# Designing a Minibinder against the Endoribonuclease YbeY

The most distinctive residue of this site is a phenylalanine on a target helix, a broad aromatic surface with an arginine directly after it and another two positions before it. It belongs to the endoribonuclease YbeY from Candidatus Cloacimonadota, a member of a bacterial enzyme family linked to ribosomal RNA processing.

Target, YbeY: MNYLDFNLVNNTEYEVNENLLLSCAKKILKEELPGKRVELNLLLCDDTVMQNYNRTFRGDDSVTDVLCFNYYDSILETEDKAFPSLYCDIIIDIKQLERQKGTKSMENELIEIFIHSLLHALGYDHIKLEDRLLMEEKEKQYINKIVGDKTSG

Starting minibinder: SLNYDKLSEEDKELIKELAEAVAELDKKLDALEEKKGEMSEEEFKEKRKEILKEYAEETKELFEEFKKRRISDILIMRTIKVLRRKRQ

Here is the predicted structure of the unmutated complex.
């Protein structure tokens, strides 16, 4: 069982299913970081706010669909159990998701971006082909588990 | 954490320093935008890139300090918004 501190801020008019996001995070973290402490902060925003984040923190005034800031330090996990094993901020631009989702529902697009971001925060990457294929397999696994449950209910 | 009450007075002073740098960045970018019609598109892009680079260099050590203190970027931005309102 994980000790999960999940904080969601919705700065948009999109009606987010918070319980779905929490359930998704719990399922992933149970498998990927069993028994670990996690702090996860999620902000849903628009283009203006995303541009401000990009500009302030990266010196780049464009927009993107997601920014992920991982503050995890594995040395602190082993020496100071008061700090979380994963400490992550995820910022998602809802307007950009609306533009890129194609035929998907907004809810499915958001879940997929959230899963992708959380896997990156856990240390998965897609630079080498071998690593990319593993990450894509994990993404599909969690997407199918979460989206499949939704559509079957 | 997104808990504002966890910010020490020193943390708040560091965020105030960033807020001042962001305000100066905004001022420089606005001034450049007003001159857009007086230069080529390539000149405008290069000057904008220089302004953003200067900002990044000015704030580099500040962001390293935020990371050591584990101050959430989301909380930093919310605090900057509050600080901007008080100056008006």
């Amino acid at each position: 069982m994980n000790y999960l501190d999940f904080n969601l801020v919705n700065n948009t008019e999109y009606e987010v299913n918070e319980n779905l996001l929490l359930s998704c995070a719990k399922k992933i973290l149970k498998e990927e970081l069993p028994g670990k402490r996690v702090e996860l902060n999620l902000l849903l925003c628009d283009d203006t706010v995303m541009q401000n984040y990009n500009r302030t923190f990266r010196g780049d005034d464009s927009v993107t669909d997601v920014l992920c800031f991982n503050y995890y330090d594995s040395i602190l996990e082993t020496e100071d159990k008061a700090f979380p094993s994963l400490y992550c901020d995820i910022i998602i631009d809802i307007k950009q998701l609306e533009r890129q989702k194609g035929t998907k529902s907004m809810e499915n697009e958001l879940i997929e971006i959230f899963i992708h971001s959380l896997l990156h925060a856990l240390g998965y990457d897609h630079i080498k082909l071998e690593d990319r294929l593993l990450m894509e397999e994990k993404e599909k696994q969690y997407i199918n588990k979460i989206v499949g449950d939704k559509t079957s209910g | 954490s997104l808990n504002y009450d966890k910010l020490s007075e020193e943390d708040k002073e560091l965020i105030k320093e960033l807020a001042e740098a962001v305000a100066e960045l905004d001022k420089k970018l606005d001034a450049l935008e007003e001159k857009k019609g007086e230069m080529s598109e390539e000149e405008f892009k290069e000057k904008r890139k220089e302004i953003l680079k200067e900002y990044a260099e000015e704030t580099k050590e500040l962001f390293e300090e935020f990371k050591k203190r584990r101050i959430s970027d989301i909380l930093i931005m919310r605090t900057i918004k509050v600080l901007r309102r008080k100056r008006q």

The phenylalanine is F57, and its arginine neighbors are R55 and R58. In the starting model, the binder's second helix lies near these residues, while its third helix reaches F57 and also the target strands, where I74 sits among N41, L43, D89 and I91. The first helix approaches R55, and the binder's N-terminal end meets E39 and N41.

Each round below makes one substitution in the reference, meaning the best design up to that point. The structures and the direction of every change in binding are computational predictions, and no measurement has confirmed them.

**Round 1.** R48S shortens a charged side chain on the binder's second helix. It is predicted to be harmless, with binding about the same, and the reference stays as it is. R48 forms a salt bridge with the target's D61 but also sits close to the like-charged R55; S48 holds no steady contact. Perhaps the lost attraction and the relieved repulsion roughly cancel.

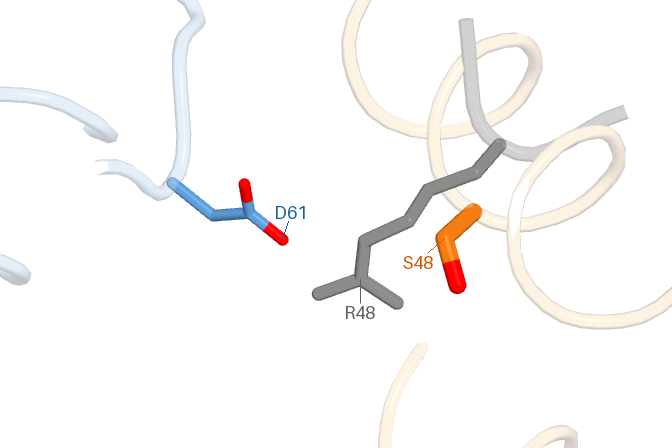
Close-up of R48S, with the old side chain in gray, the new one in orange and the target's D61 in blue. These views use one predicted model apiece and draw its polar contacts as dashes; only those that persist from model to model count as bonds in the text.

**Round 2.** I71K puts a lysine in the loop before the binder's third helix. This substitution is predicted to be harmful, and by a large margin, so it is not kept. I71 makes only slight contact with the target's Y71. With K71 the model no longer settles on a dependable arrangement, so its contacts cannot be read. One plausible reason is that a charged side chain suits this spot poorly where a greasy one sat before.

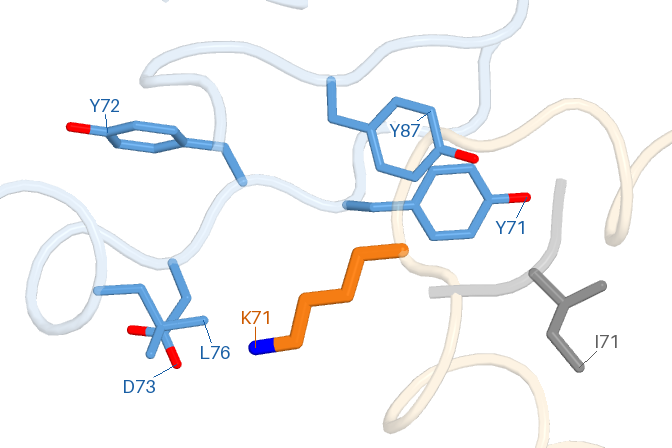
Close-up of I71K, with the variant laid onto the earlier design's pose, near the target's Y71, Y72, D73, L76 and Y87.

**Round 3.** A56M lengthens a side chain on the second helix. The variant is predicted to bind far better, and it becomes the reference. A56 has no steady contact with the target, whereas M56 lies against F57, R58 and G59. Two contacts disappear elsewhere, from the binder's F63 to T56 and from its I74 to Y53. The likely gain is size: methionine can cover target surface that alanine is too small to reach.

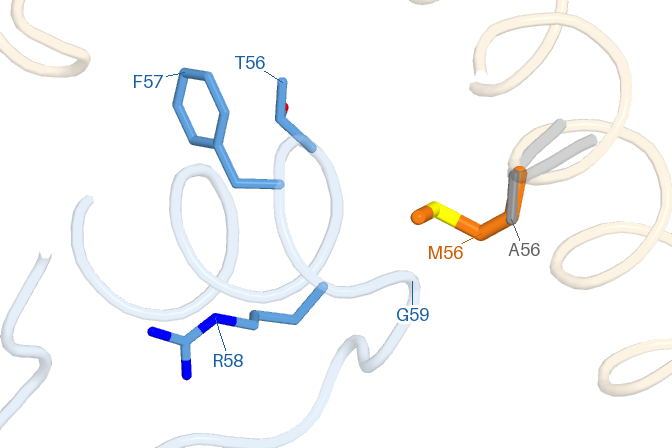
Close-up of A56M beside the target's T56, F57, R58 and G59.

**Round 4.** F63L trades an aromatic side chain for a smaller aliphatic one, two helical turns after position 56. It is predicted to bind better than the reference and takes its place. Both F63 and L63 rest against the target's F57, so the listed contacts do not explain the gain. A smaller side chain may simply fit more easily here.

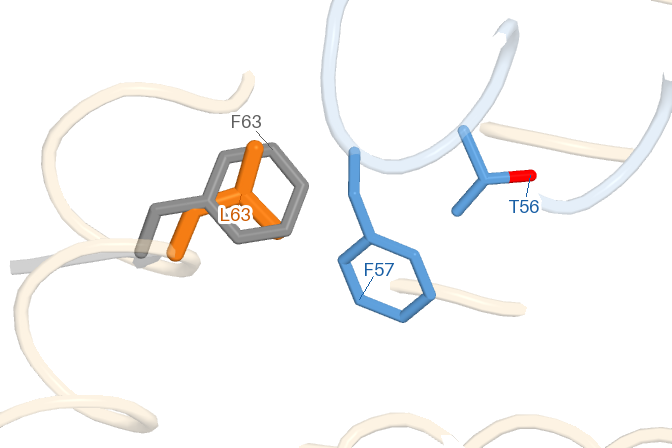
Close-up of F63L beside the target's T56 and F57.

**Round 5.** V22F enlarges a side chain on the binder's first helix. Binding is predicted to be worse, and the reference is unchanged. V22 only grazes the target's T56, while F22 presses against N52, R55 and T56. The binder's L18 and L29 also gain contacts, with T56 and R55, but L52 loses its own with R55. More contact does not mean better binding here; the bulky ring may be crowding its surroundings.

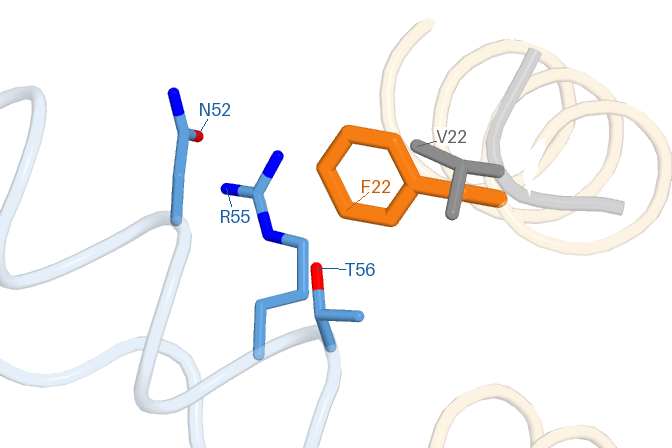
Close-up of V22F beside the target's N52, R55 and T56.

**Round 6.** I74M swaps a branched side chain for a flexible one on the third helix. The prediction is of a harmless change, with no clear gain or loss, and I74 is retained. It packs against the target's N41, L43, D89 and I91. M74 keeps all four, adds V9 and Y53, and its backbone hydrogen-bonds to D89. Both side chains are hydrophobic and of similar size, which may be why they serve about equally well.

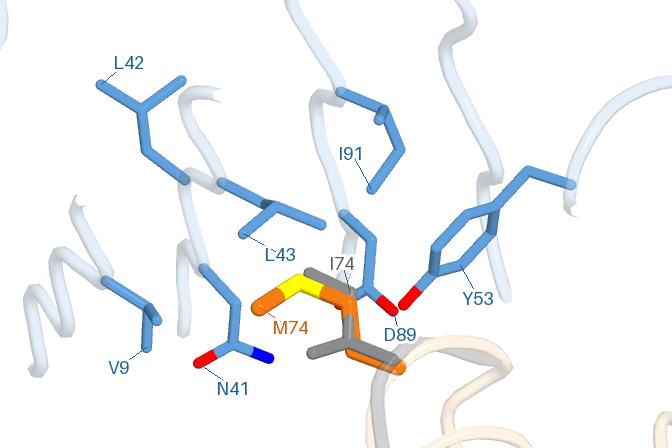
Close-up of I74M among the target's V9, N41, L42, L43, Y53, D89 and I91.

**Round 7.** D73A removes a negative charge at the start of the third helix. It is predicted to be helpful, and A73 enters the reference. D73 packs against the target's F57, F69 and Y71, while its backbone hydrogen-bonds to Y71 and D89. A73 gives up the packing on Y71 but keeps the rest, including both backbone bonds, and the binder's R70 now packs on F83. An acidic group among aromatic rings, with the target's acidic D89 nearby, is probably a poor match.

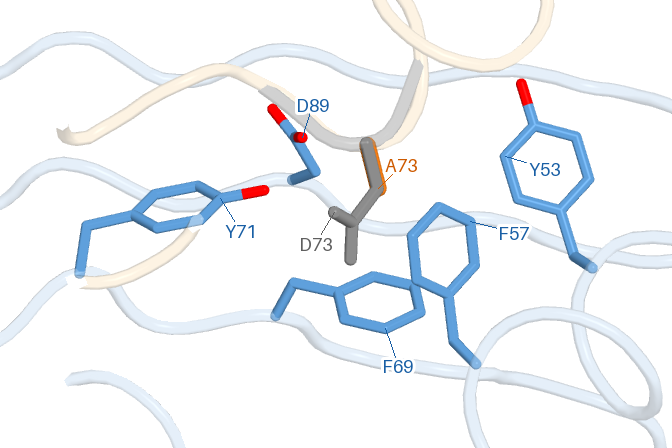
Close-up of D73A beside the target's Y53, F57, F69, Y71 and D89.

**Round 8.** K16E reverses a charge on the first helix. Predicted binding is about the same, so K16 remains. Neither lysine nor glutamate has a steady contact with the target, and a position so detached from the interface would be expected to matter little.

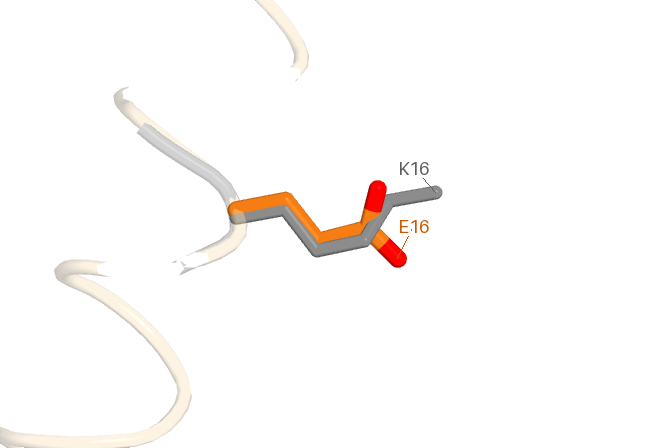
Close-up of K16E, with no target residue close enough to be drawn.

**Round 9.** M56K returns to position 56 and replaces methionine with a lysine. This is predicted to be harmless, and M56 stays. M56 covers the target's F57, R58 and G59; K56 makes only faint contact with R58, though the binder's R70 gains a hydrogen bond to Y72. Contacts alone do not account for so even a result. Lysine is also long, so length may count for more here than greasiness.

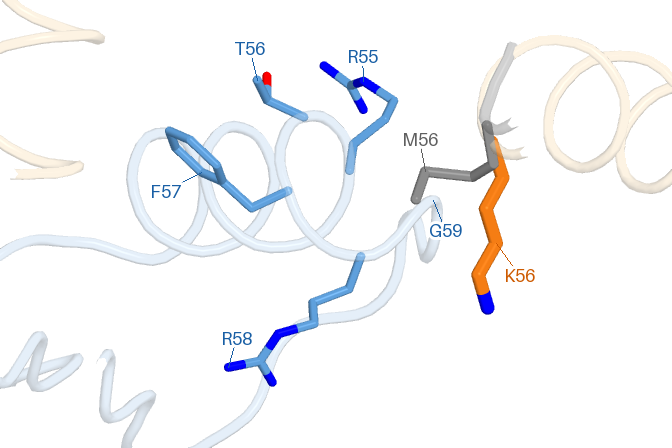
Close-up of M56K beside the target's R55, T56, F57, R58 and G59.

**Round 10.** Y55H exchanges one aromatic ring for a smaller, more polar one on the second helix. The two versions are predicted to bind about equally well, and Y55 is kept. Either side chain hydrogen-bonds to the backbone of the target's T56 and packs on that residue. The binder's L18 and V22 pick up contacts with T56, and L18 also reaches F57. The shared ability to hydrogen-bond probably explains the tolerance.

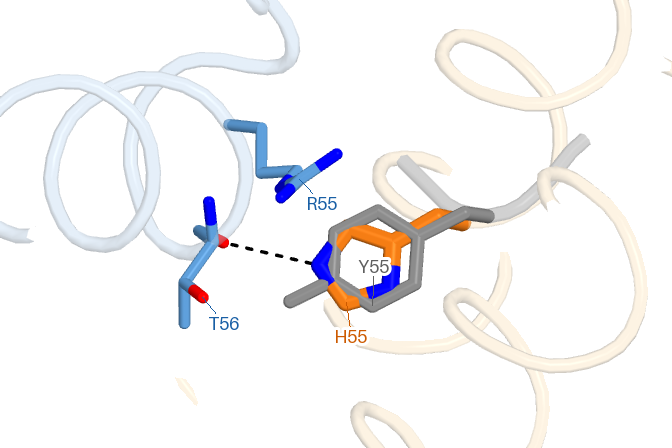
Close-up of Y55H beside the target's R55 and T56.

**Round 11.** L29Q makes a side chain near the end of the first helix polar. No real change in binding is predicted, and L29 remains in the reference. L29 scarcely meets the target's R55, whereas Q29 forms a hydrogen bond with it, and the binder's L18 gains packing on T56. The new bond may only repay the cost of taking two polar groups out of water.

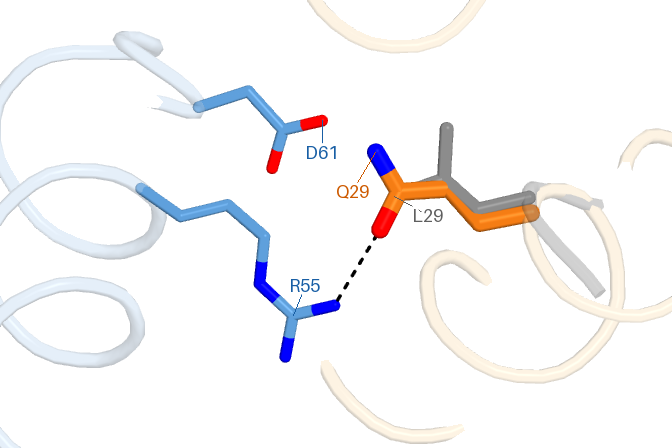
Close-up of L29Q beside the target's R55 and D61.

**Round 12.** L18F places an aromatic ring on the first helix, one turn before position 22. It is predicted to be harmless rather than helpful, so L18 stays. L18 has a marginal contact with the target's T56; F18 packs on both T56 and F57. Meanwhile the binder's M77 loses its packing on N52, which may offset the gain.

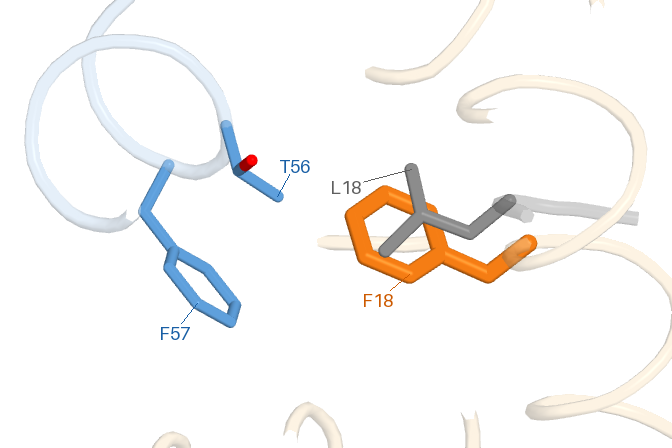
Close-up of L18F beside the target's T56 and F57.

**Round 13.** V22I enlarges position 22 by a single carbon. Binding is predicted to be about the same, and V22 is retained. The slight touch on the target's T56 becomes firm packing, while the binder's M77 again lets go of N52. So modest an increase in size probably avoids most of the crowding suspected with F22.

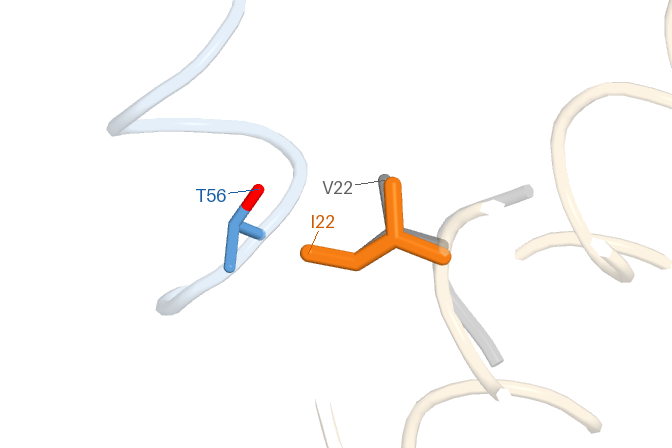
Close-up of V22I beside the target's T56.

**Round 14.** L63T makes position 63 smaller and more polar. The substitution is predicted to be harmless, and L63 stays. L63 packs on the target's F57, but T63 has no steady contact. Losing that contact without a predicted penalty suggests that it contributes little, and that a small side chain is acceptable here.

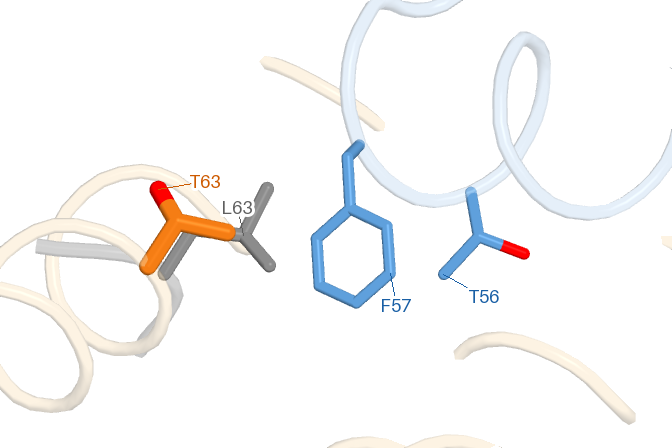
Close-up of L63T beside the target's T56 and F57.

**Round 15.** L2P puts a rigid proline near the binder's N-terminus. It is predicted to bind about as well as the reference, which does not change. Both L2 and P2 pack on the target's N41, and that shared nonpolar contact may be why the swap makes little difference.

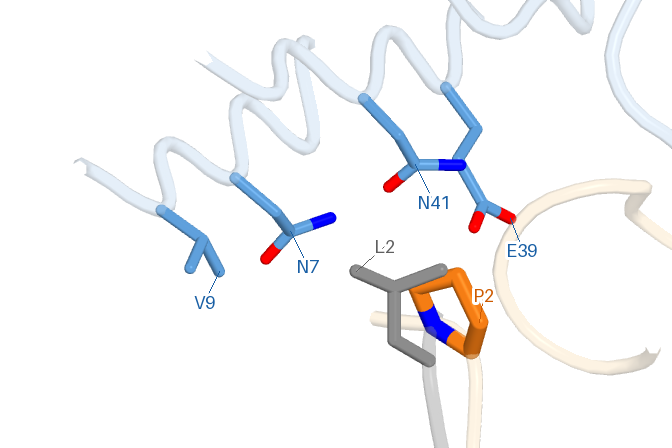
Close-up of L2P beside the target's N7, V9, E39 and N41.

The overall best design is therefore the starting sequence with A56M/F63L/D73A, predicted to bind far better than the start.

Final design: SLNYDKLSEEDKELIKELAEAVAELDKKLDALEEKKGEMSEEEFKEKRKEILKEYMEETKELLEEFKKRRISAILIMRTIKVLRRKRQ

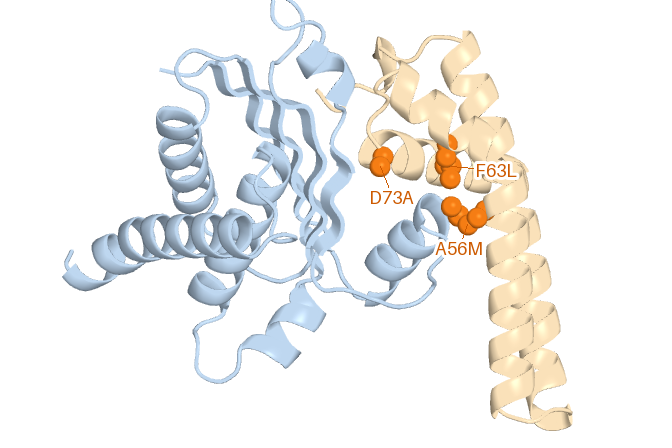
The whole final complex, with the target in pale blue, the binder in pale orange and the substituted side chains as orange spheres.

## What this target wants from a binder

The predictions favor a binder whose second and third helices gather around F57. Position 56 wants a long side chain: methionine is far better than alanine, and lysine does about as well as methionine. Position 63 prefers leucine to phenylalanine and tolerates threonine, so bulk is best avoided there. At position 73, alanine is favored over aspartate, while the backbone bonds to the target's Y71 and D89 remain in place.

Position 74 calls for a medium-sized hydrophobic side chain against the target strands, and isoleucine and methionine both serve. Position 55 needs a ring that can hydrogen-bond to the backbone of T56, as tyrosine and histidine do. I76 and M77 also meet F57, but neither was varied, so their importance is untested.

On the first helix, valine or isoleucine suits position 22, and phenylalanine should be avoided. The salt bridge from R48 to D61 appears dispensable. Lysine at position 71 is the clearest thing to avoid, although its model is too uncertain to show why. Above all, added contacts are a weak guide: F22 gains several and is still predicted to bind worse.